Designing a minibinder against a bulb-type lectin domain

Our target was the bulb-type lectin domain-containing protein from Pilimelia terevasa, possibly just one domain of it.

Target sequence: MPKGNTLNAGDSIHAVLVGDRDAHFELKMQSDGNLVFRSYLNNGQNYVCWSIGAKGSGARAVYQNDGNFVVYVGNAAKWASDTAGKGGNSVSIDYSDTWYPGTDLWVGDTRINRGCRVP

Starting binder sequence: QHLVRLIRRKDGGYVFENPKDIRRLAEAYGVEREEDLEELKKKYPIRYKYARDALIRYLEEREKARQ

A model of the two together, with the target as the first chain:
């Protein structure tokens, strides 16, 4: 997700690892204001790899042009990645260097979570 | 192995980071026609849940291109 984009409440970023060990990963802006990074099994069972905690109804996650990734409720910043000026251009779910099948969560060039996998 | 990335909106809309990734996803999932979606749903309900609408759109656009 490039800079200048927003995950409104209910929006999500997905990464699908396609191959002999398929896996599904999700970063979701939940309606309770929790930003949650999950892995999914094919049966719908999921595992929370990382989250910020519920921040309030109607939250949105904004990837700002300054490089910060911020969760707002109204005009109040409730959580931030603290990545302003740290480089990169995408909030991304990318191949893990730790696990297969697994992914890492990135804000630009800053790793937020490492080794999200399906058990 | 391919990592396919997309943004899902709460209204069911999709934006792929690479516009060609939907073709790679269809190939990897064995979806060449609409009938293959029922098999995908049965075997891989999570793949189906997150990819169904994007795969349907891809199949429709491909069919238009053949007419």
């Amino acid at each position: 997700m490039p800079k200048g984009n927003t995950l409104n409440a209910g929006d999500s970023i997905h990464a699908v690892l396609v191959g002999d060990r398929d896996a599904h990963f999700e970063l979701k802006m939940q309606s309770d204001g929790n930003l949650v990074f999950r892995s999914y099994l094919n049966n719908g069972q999921n595992y929370v790899c990382w989250s910020i905690g519920a921040k309030g109804s109607g939250a949105r996650a904004v990837y700002q042009n300054d490089g910060n990734f911020v969760v707002y409720v109204g005009n109040a910043a409730k959580w931030a990645s603290d990545t302003a000026g740290k480089g990169g251009n995408s909030v991304s779910i990318d191949y893990s260097d730790t696990w297969y099948p697994g992914t890492d969560l990135w804000v630009g060039d800053t790793r937020i979570n490492r080794g999200c996998r399906v058990p | 192995q391919h990592l396919v990335r997309l943004i899902r909106r709460k209204d069911g809309g999709y934006v792929f980071e690479n516009p060609k990734d939907i073709r790679r996803l269809a190939e990897a999932y064995g979806v060449e026609r609409e009938e293959d979606l029922e098999e995908l749903k049965k075997k891989y309900p999570i793949r189906y849940k997150y990819a169904r609408d994007a795969l349907i759109r891809y199949l429709e656009e491909r069919e238009k291109a053949r007419q």

The structures and outcomes that follow come from a structural model, so they are plausible predictions that no measurement has verified.

We began with L3W, in the binder's first strand, and E17K, in a loop. The starting design had no reliable placement on the target, so neither old residue had known partners. The model said the pair weakened the interface. The variant could not be placed either, and the starting design remained our parent sequence.

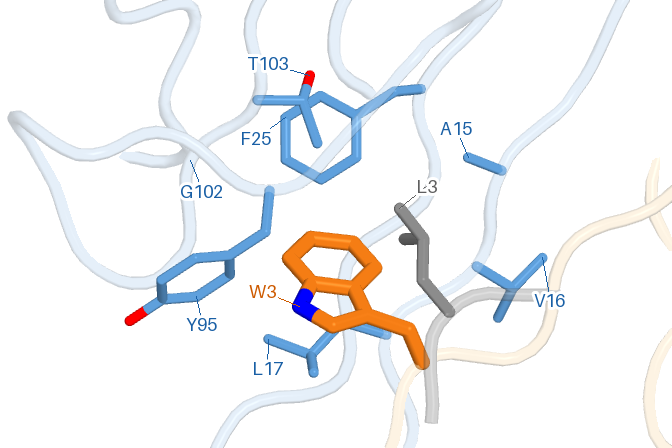
L3W near target Ala15, Leu17 and Tyr95, with the old side chain in gray, the new one in orange and target residues in blue. Dashes in these pictures mark polar contacts in a single prediction; only those that persist from model to model count as bonds in the text.

Next, Q1L and L3K made the binder's tip nonpolar and put a charge in its strand, again at positions without assignable contacts. This variant was predicted to perform worse than the parent sequence. Its position also stayed uncertain, so contacts offered no explanation.

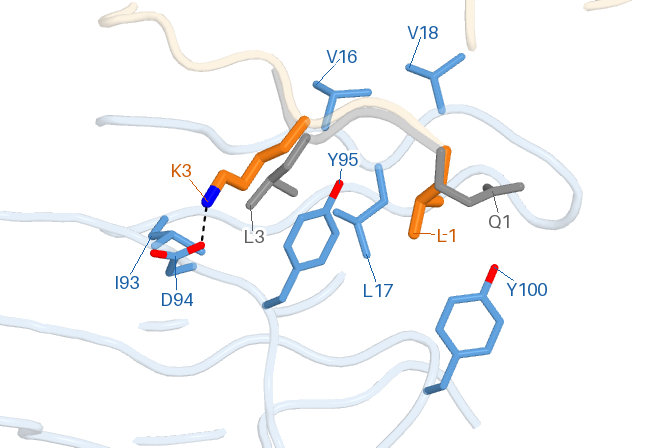
L3K and Q1L near target Leu17, Val18 and Tyr95.

H2R and V4L changed the opening loop and the strand, where the partners of His2 and Val4 were still unknown. In this variant, the modelled interaction was weakened. No dependable binding mode emerged, and we cannot separate the two substitutions.

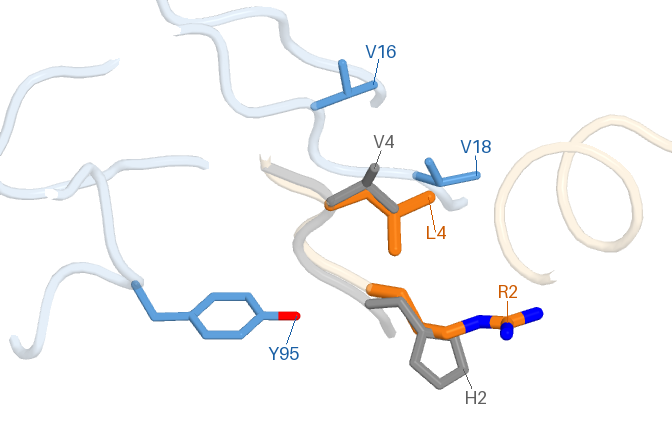
V4L and H2R near target Val16, Val18 and Tyr95.

R9K exchanged one positive side chain for another at the strand's far end, where Arg9 had no established contacts. The computed result was a loss in affinity. Lysine offers fewer hydrogen bond donors than arginine, but without a trustworthy complex that explanation is a guess.

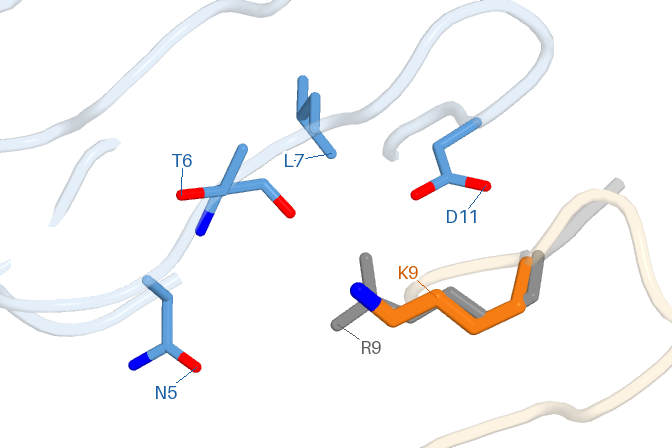
R9K near target Thr6 and Asp11.

Q1I and E17D altered two loop residues, both without known partners. Following these substitutions, the target was expected to be bound worse than by the parent sequence. The placement remained unresolved, as did the cause.

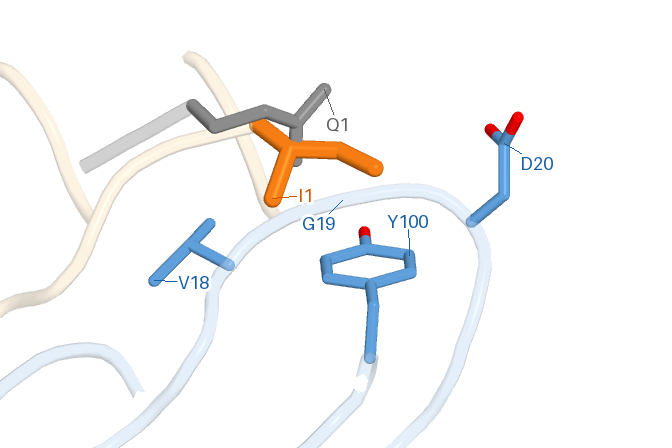
Q1I near target Val18, Asp20 and Tyr100.

Q1W put a large aromatic ring in place of that same glutamine. The model said it left binding about the same. The extra bulk brought no settled position, and we kept the starting design.

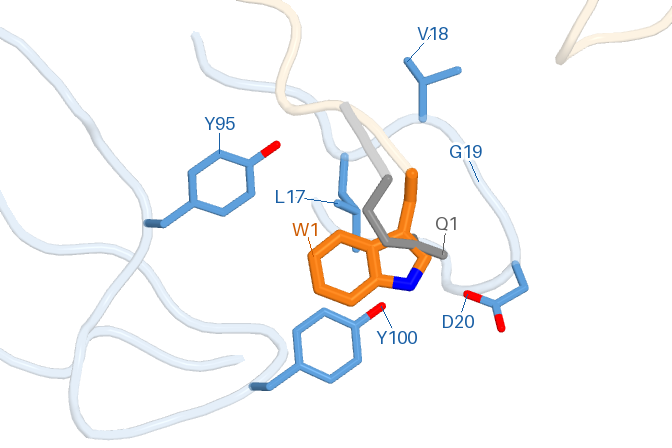
Q1W near target Leu17, Tyr95 and Tyr100.

Y50F removed a hydroxyl in the binder's third helix, from a tyrosine with no assignable contacts. This variant was predicted to perform better, and it became the parent sequence. Now the model placed the binder convincingly, with Phe50 against target His14, Val16 and His24, and the first strand paired along a target strand. That patch probably favors a plain ring, since burying a hydroxyl means stripping away its water.

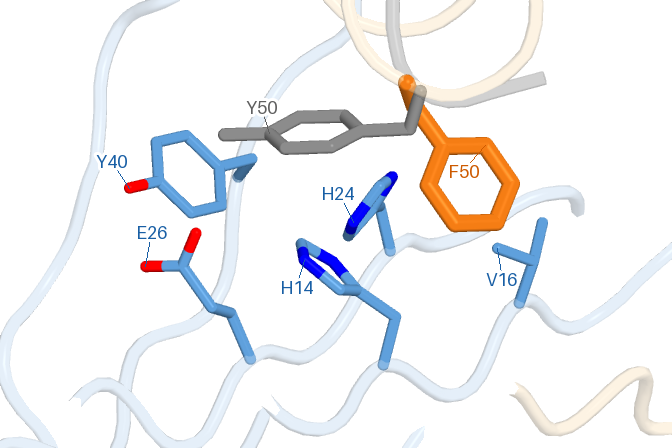
Y50F beside target His14, Val16 and His24.

V4I added one carbon in the strand, where binder Val4 made a backbone hydrogen bond with target Val16 and rested on Val18. The modelled interaction was greatly strengthened, and we carried Ile4 forward. It kept both contacts. Elsewhere, binder Gln1 gained a hydrogen bond to the backbone of target Arg21, while binder Ile46 left target His24 and Tyr40. These shifts hardly explain so large a gain, though isoleucine may fill the nonpolar space better while keeping the branching that suits a strand.

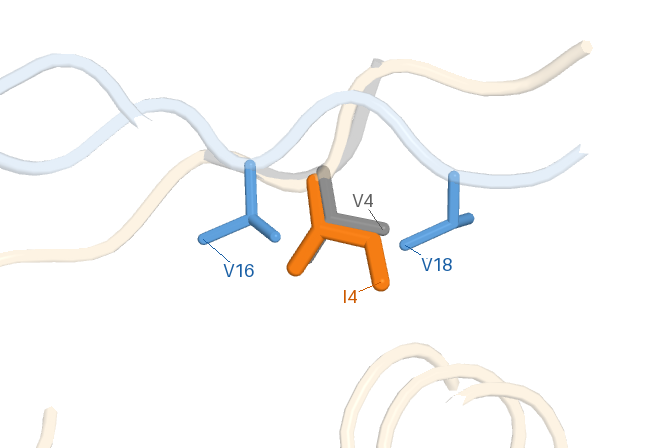
V4I beside target Val16 and Val18.

Then came L6Y and K10S. In the binder's strand, Leu6 lay against target His14 and paired with its backbone; in the following loop, Lys10 touched target Gly10 and hydrogen bonded through its backbone to Asp11. The computed result was a gain in affinity, and both substitutions joined the parent sequence. The new residues kept those contacts. Binder Arg8, Leu25 and Ile46 gained packing on target His14, Val16 and Tyr40, respectively, while Phe50 left Val16. The binder may have settled more snugly, but neither substitution can claim the credit alone.

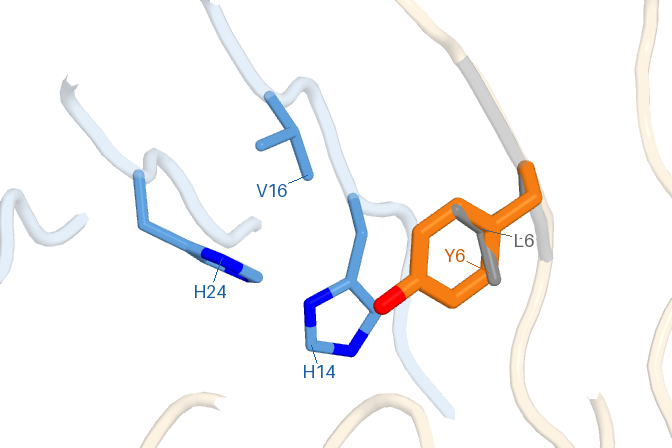
L6Y beside target His14, Val16 and His24.

L3I and Y6W both lay in the strand. Binder Leu3 touched target Ala15, Leu17, Asp94 and Tyr95, with a backbone hydrogen bond to Tyr95, and Tyr6 sat on His14. Following this pair, the target was expected to be bound better, and we kept both. Ile3 retained the packing without the hydrogen bond, and binder Arg5 left target Ala15. Trp6 held the pairing with His14 and spread onto target Val16 and His24. The larger ring plausibly covered more of that patch, although Ile3 may also have contributed.

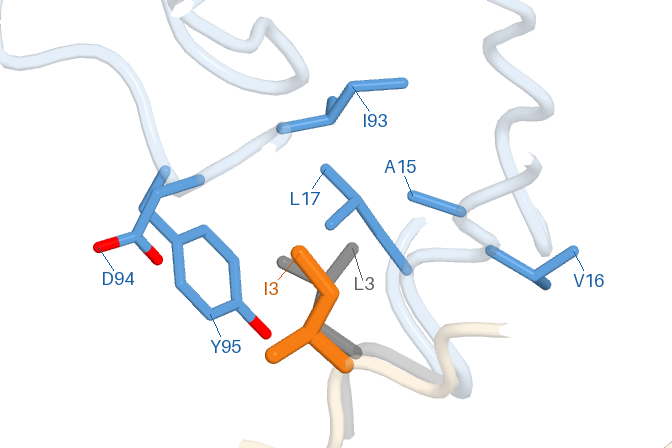
L3I beside target Ala15, Leu17, Asp94 and Tyr95.

H2R was then combined with F50Y. Binder His2 paired with the backbone of target Val18, and Phe50 lay against His14, His24 and Tyr40. The model said this greatly weakened the interface, so the parent sequence stood. Yet Arg2 kept the pairing, and Tyr50 kept the packing while adding hydrogen bonds to target Glu26 and Tyr40. Those bonds may not have repaid the cost of burying the hydroxyl, though Arg2 could share the blame.

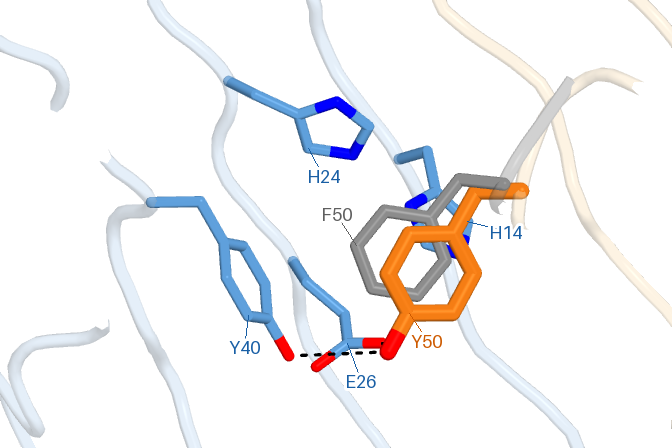
F50Y beside target His14, His24, Glu26 and Tyr40.

W6R and R47L swapped polarity in the strand and the third helix. Binder Trp6 covered target His14, Val16 and His24, while Arg47 made a salt bridge with target Asp22 and a hydrogen bond with Asn42. This variant was predicted to perform far worse than the parent sequence. The model could no longer place it reliably. Losing the broad ring, the charge pair or both probably removed an anchor.

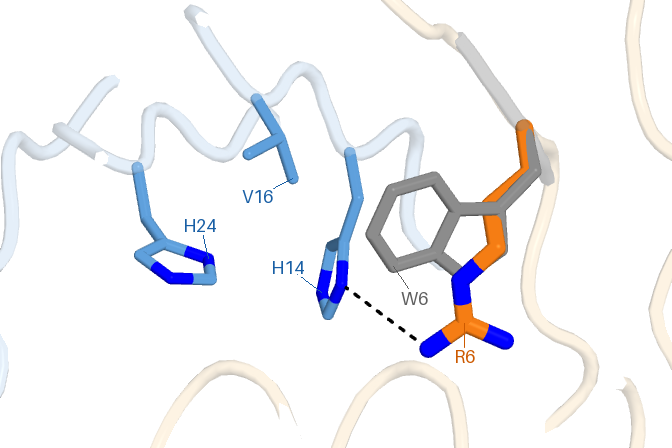
W6R near target His14, Val16 and His24.

I3L and F50Y restored two starting residues, where binder Ile3 touched target Ala15, Leu17, Asp94 and Tyr95, and Phe50 touched His14, His24 and Tyr40. The modelled interaction was weakened, and we kept the parent sequence. Leu3 regained its backbone bond to Tyr95 but missed Ala15, which binder Arg5 now touched. Tyr50 hydrogen bonded to Tyr40, and binder Trp6 lost target His24. Again, added hydrogen bonds did not seem to compensate, though the two substitutions cannot be disentangled.

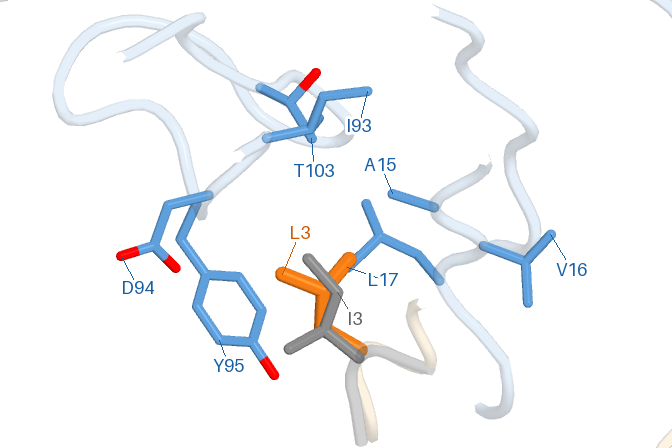
I3L beside target Ala15, Leu17 and Tyr95.

R5W and R9A replaced two strand arginines. Binder Arg5 formed a salt bridge with target Asp94 and a hydrogen bond to the backbone of Ile93; Arg9 did likewise with Asp11 and Thr6. The computed result was a large loss in affinity, and neither was kept. Trp5 retained the Ile93 bond and touched Ala15, while Ala9 only grazed Asp11. Both salt bridges were gone, which suggests that at least one mattered.

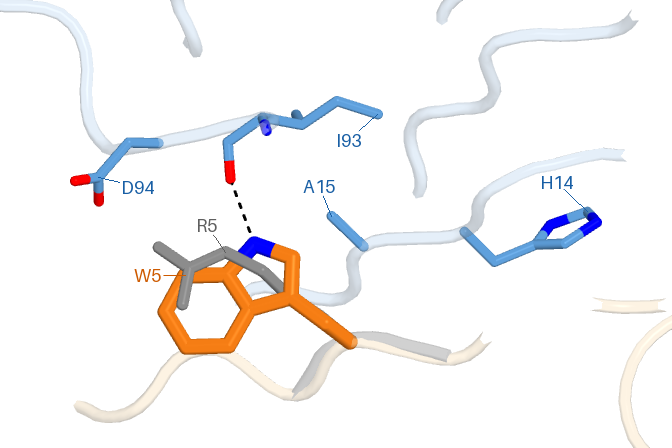
R5W beside target Ala15, Ile93 and Asp94.

F50E put an acid where the binder's ring met target His14, His24 and Tyr40. Following this substitution, the target was expected to be bound far worse than by the parent sequence. Glu50 touched both histidines and hydrogen bonded to His14, but lost Tyr40 and sat close to target Glu26. Binder Arg8 also left His14. Repulsion between the acids and the missing ring were the likely causes.

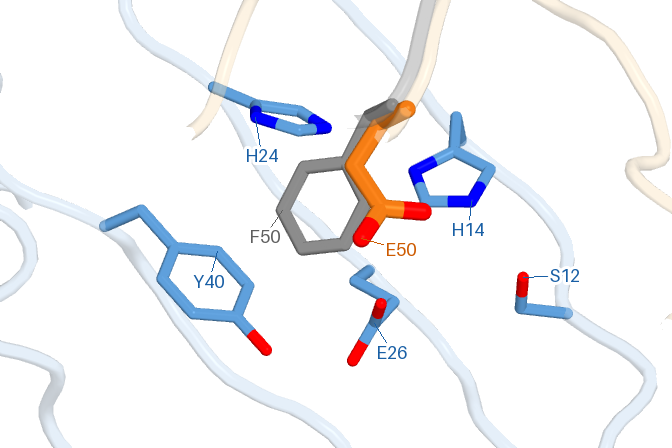
F50E beside target His14, His24 and Glu26.

I7S and F50M changed binder Ile7, which leaned from the strand onto target Met1, and Phe50 on that same patch. The model said the pair greatly weakened the interface, and the parent sequence stood. Met50 kept the ring's partners, but Ser7 merely brushed target Ser12 and Ile13. Binder Arg8 left His14, and Arg9 lost its bonds to Thr6 and Asp11. Serine may have loosened this end of the strand, or methionine may have been too flexible a replacement.

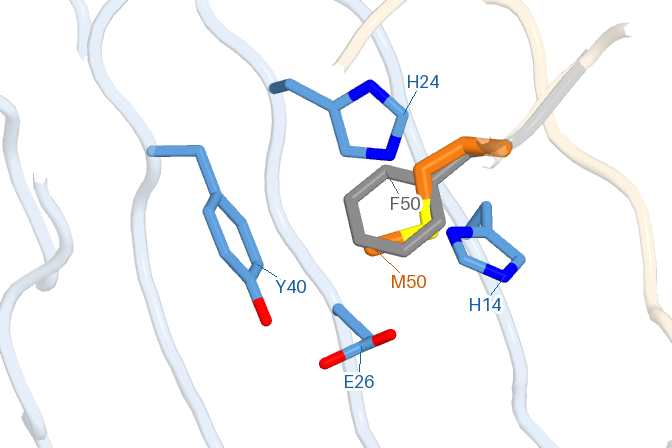
F50M beside target His14, His24 and Tyr40.

I4Y enlarged the strand residue that paired with target Val16 and rested on Val18. This variant was predicted to perform worse than the parent sequence. Tyr4 kept both contacts and added packing on Val16. Several neighboring contacts appeared, but binder Ala28 left target Val18, and Arg47 lost its hydrogen bond to Asn42. The ring was perhaps too bulky, nudging the helices out of position.

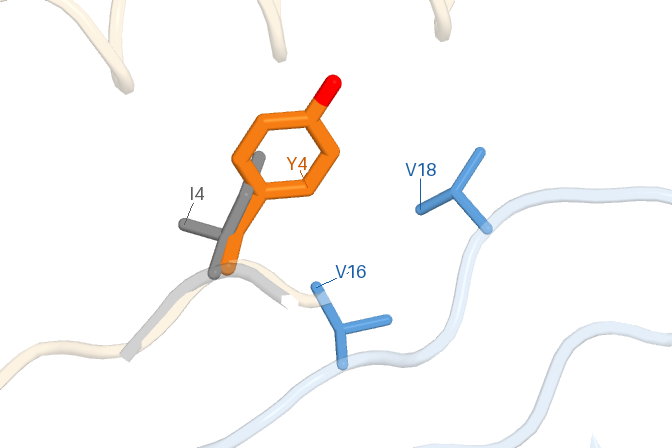
I4Y beside target Val16 and Val18.

The best design therefore carried L3I, V4I, L6W, K10S and Y50F. It had a confidently modelled interface and was predicted to bind far better than the start.

Final binder sequence: QHIIRWIRRSDGGYVFENPKDIRRLAEAYGVEREEDLEELKKKYPIRYKFARDALIRYLEEREKARQ

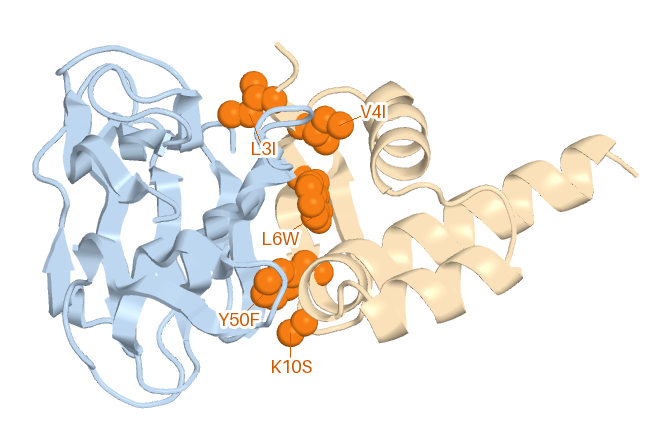
The final complex, with the target in pale blue, the binder in pale orange and side chains that differ from the start as orange spheres.

So what does this target want? The predictions favored a binder strand paired with the backbone of target Ser12, His14, Val16 and Val18. The clearest side chain preferences were isoleucine at binder position 4, against target Val18, and phenylalanine at 50, against His14, His24 and Tyr40. Tryptophan at 6, isoleucine at 3 and 7, and serine at 10 belonged to the favored design, but were only tested alongside other substitutions. The same caution applies to keeping binder Arg5, Arg9 and Arg47 opposite target Asp94, Asp11 and Asp22. The predictions argued against a hydroxyl or an acid at position 50, a bulky ring at 4, and giving up close packing or salt bridges, even when new hydrogen bonds appeared.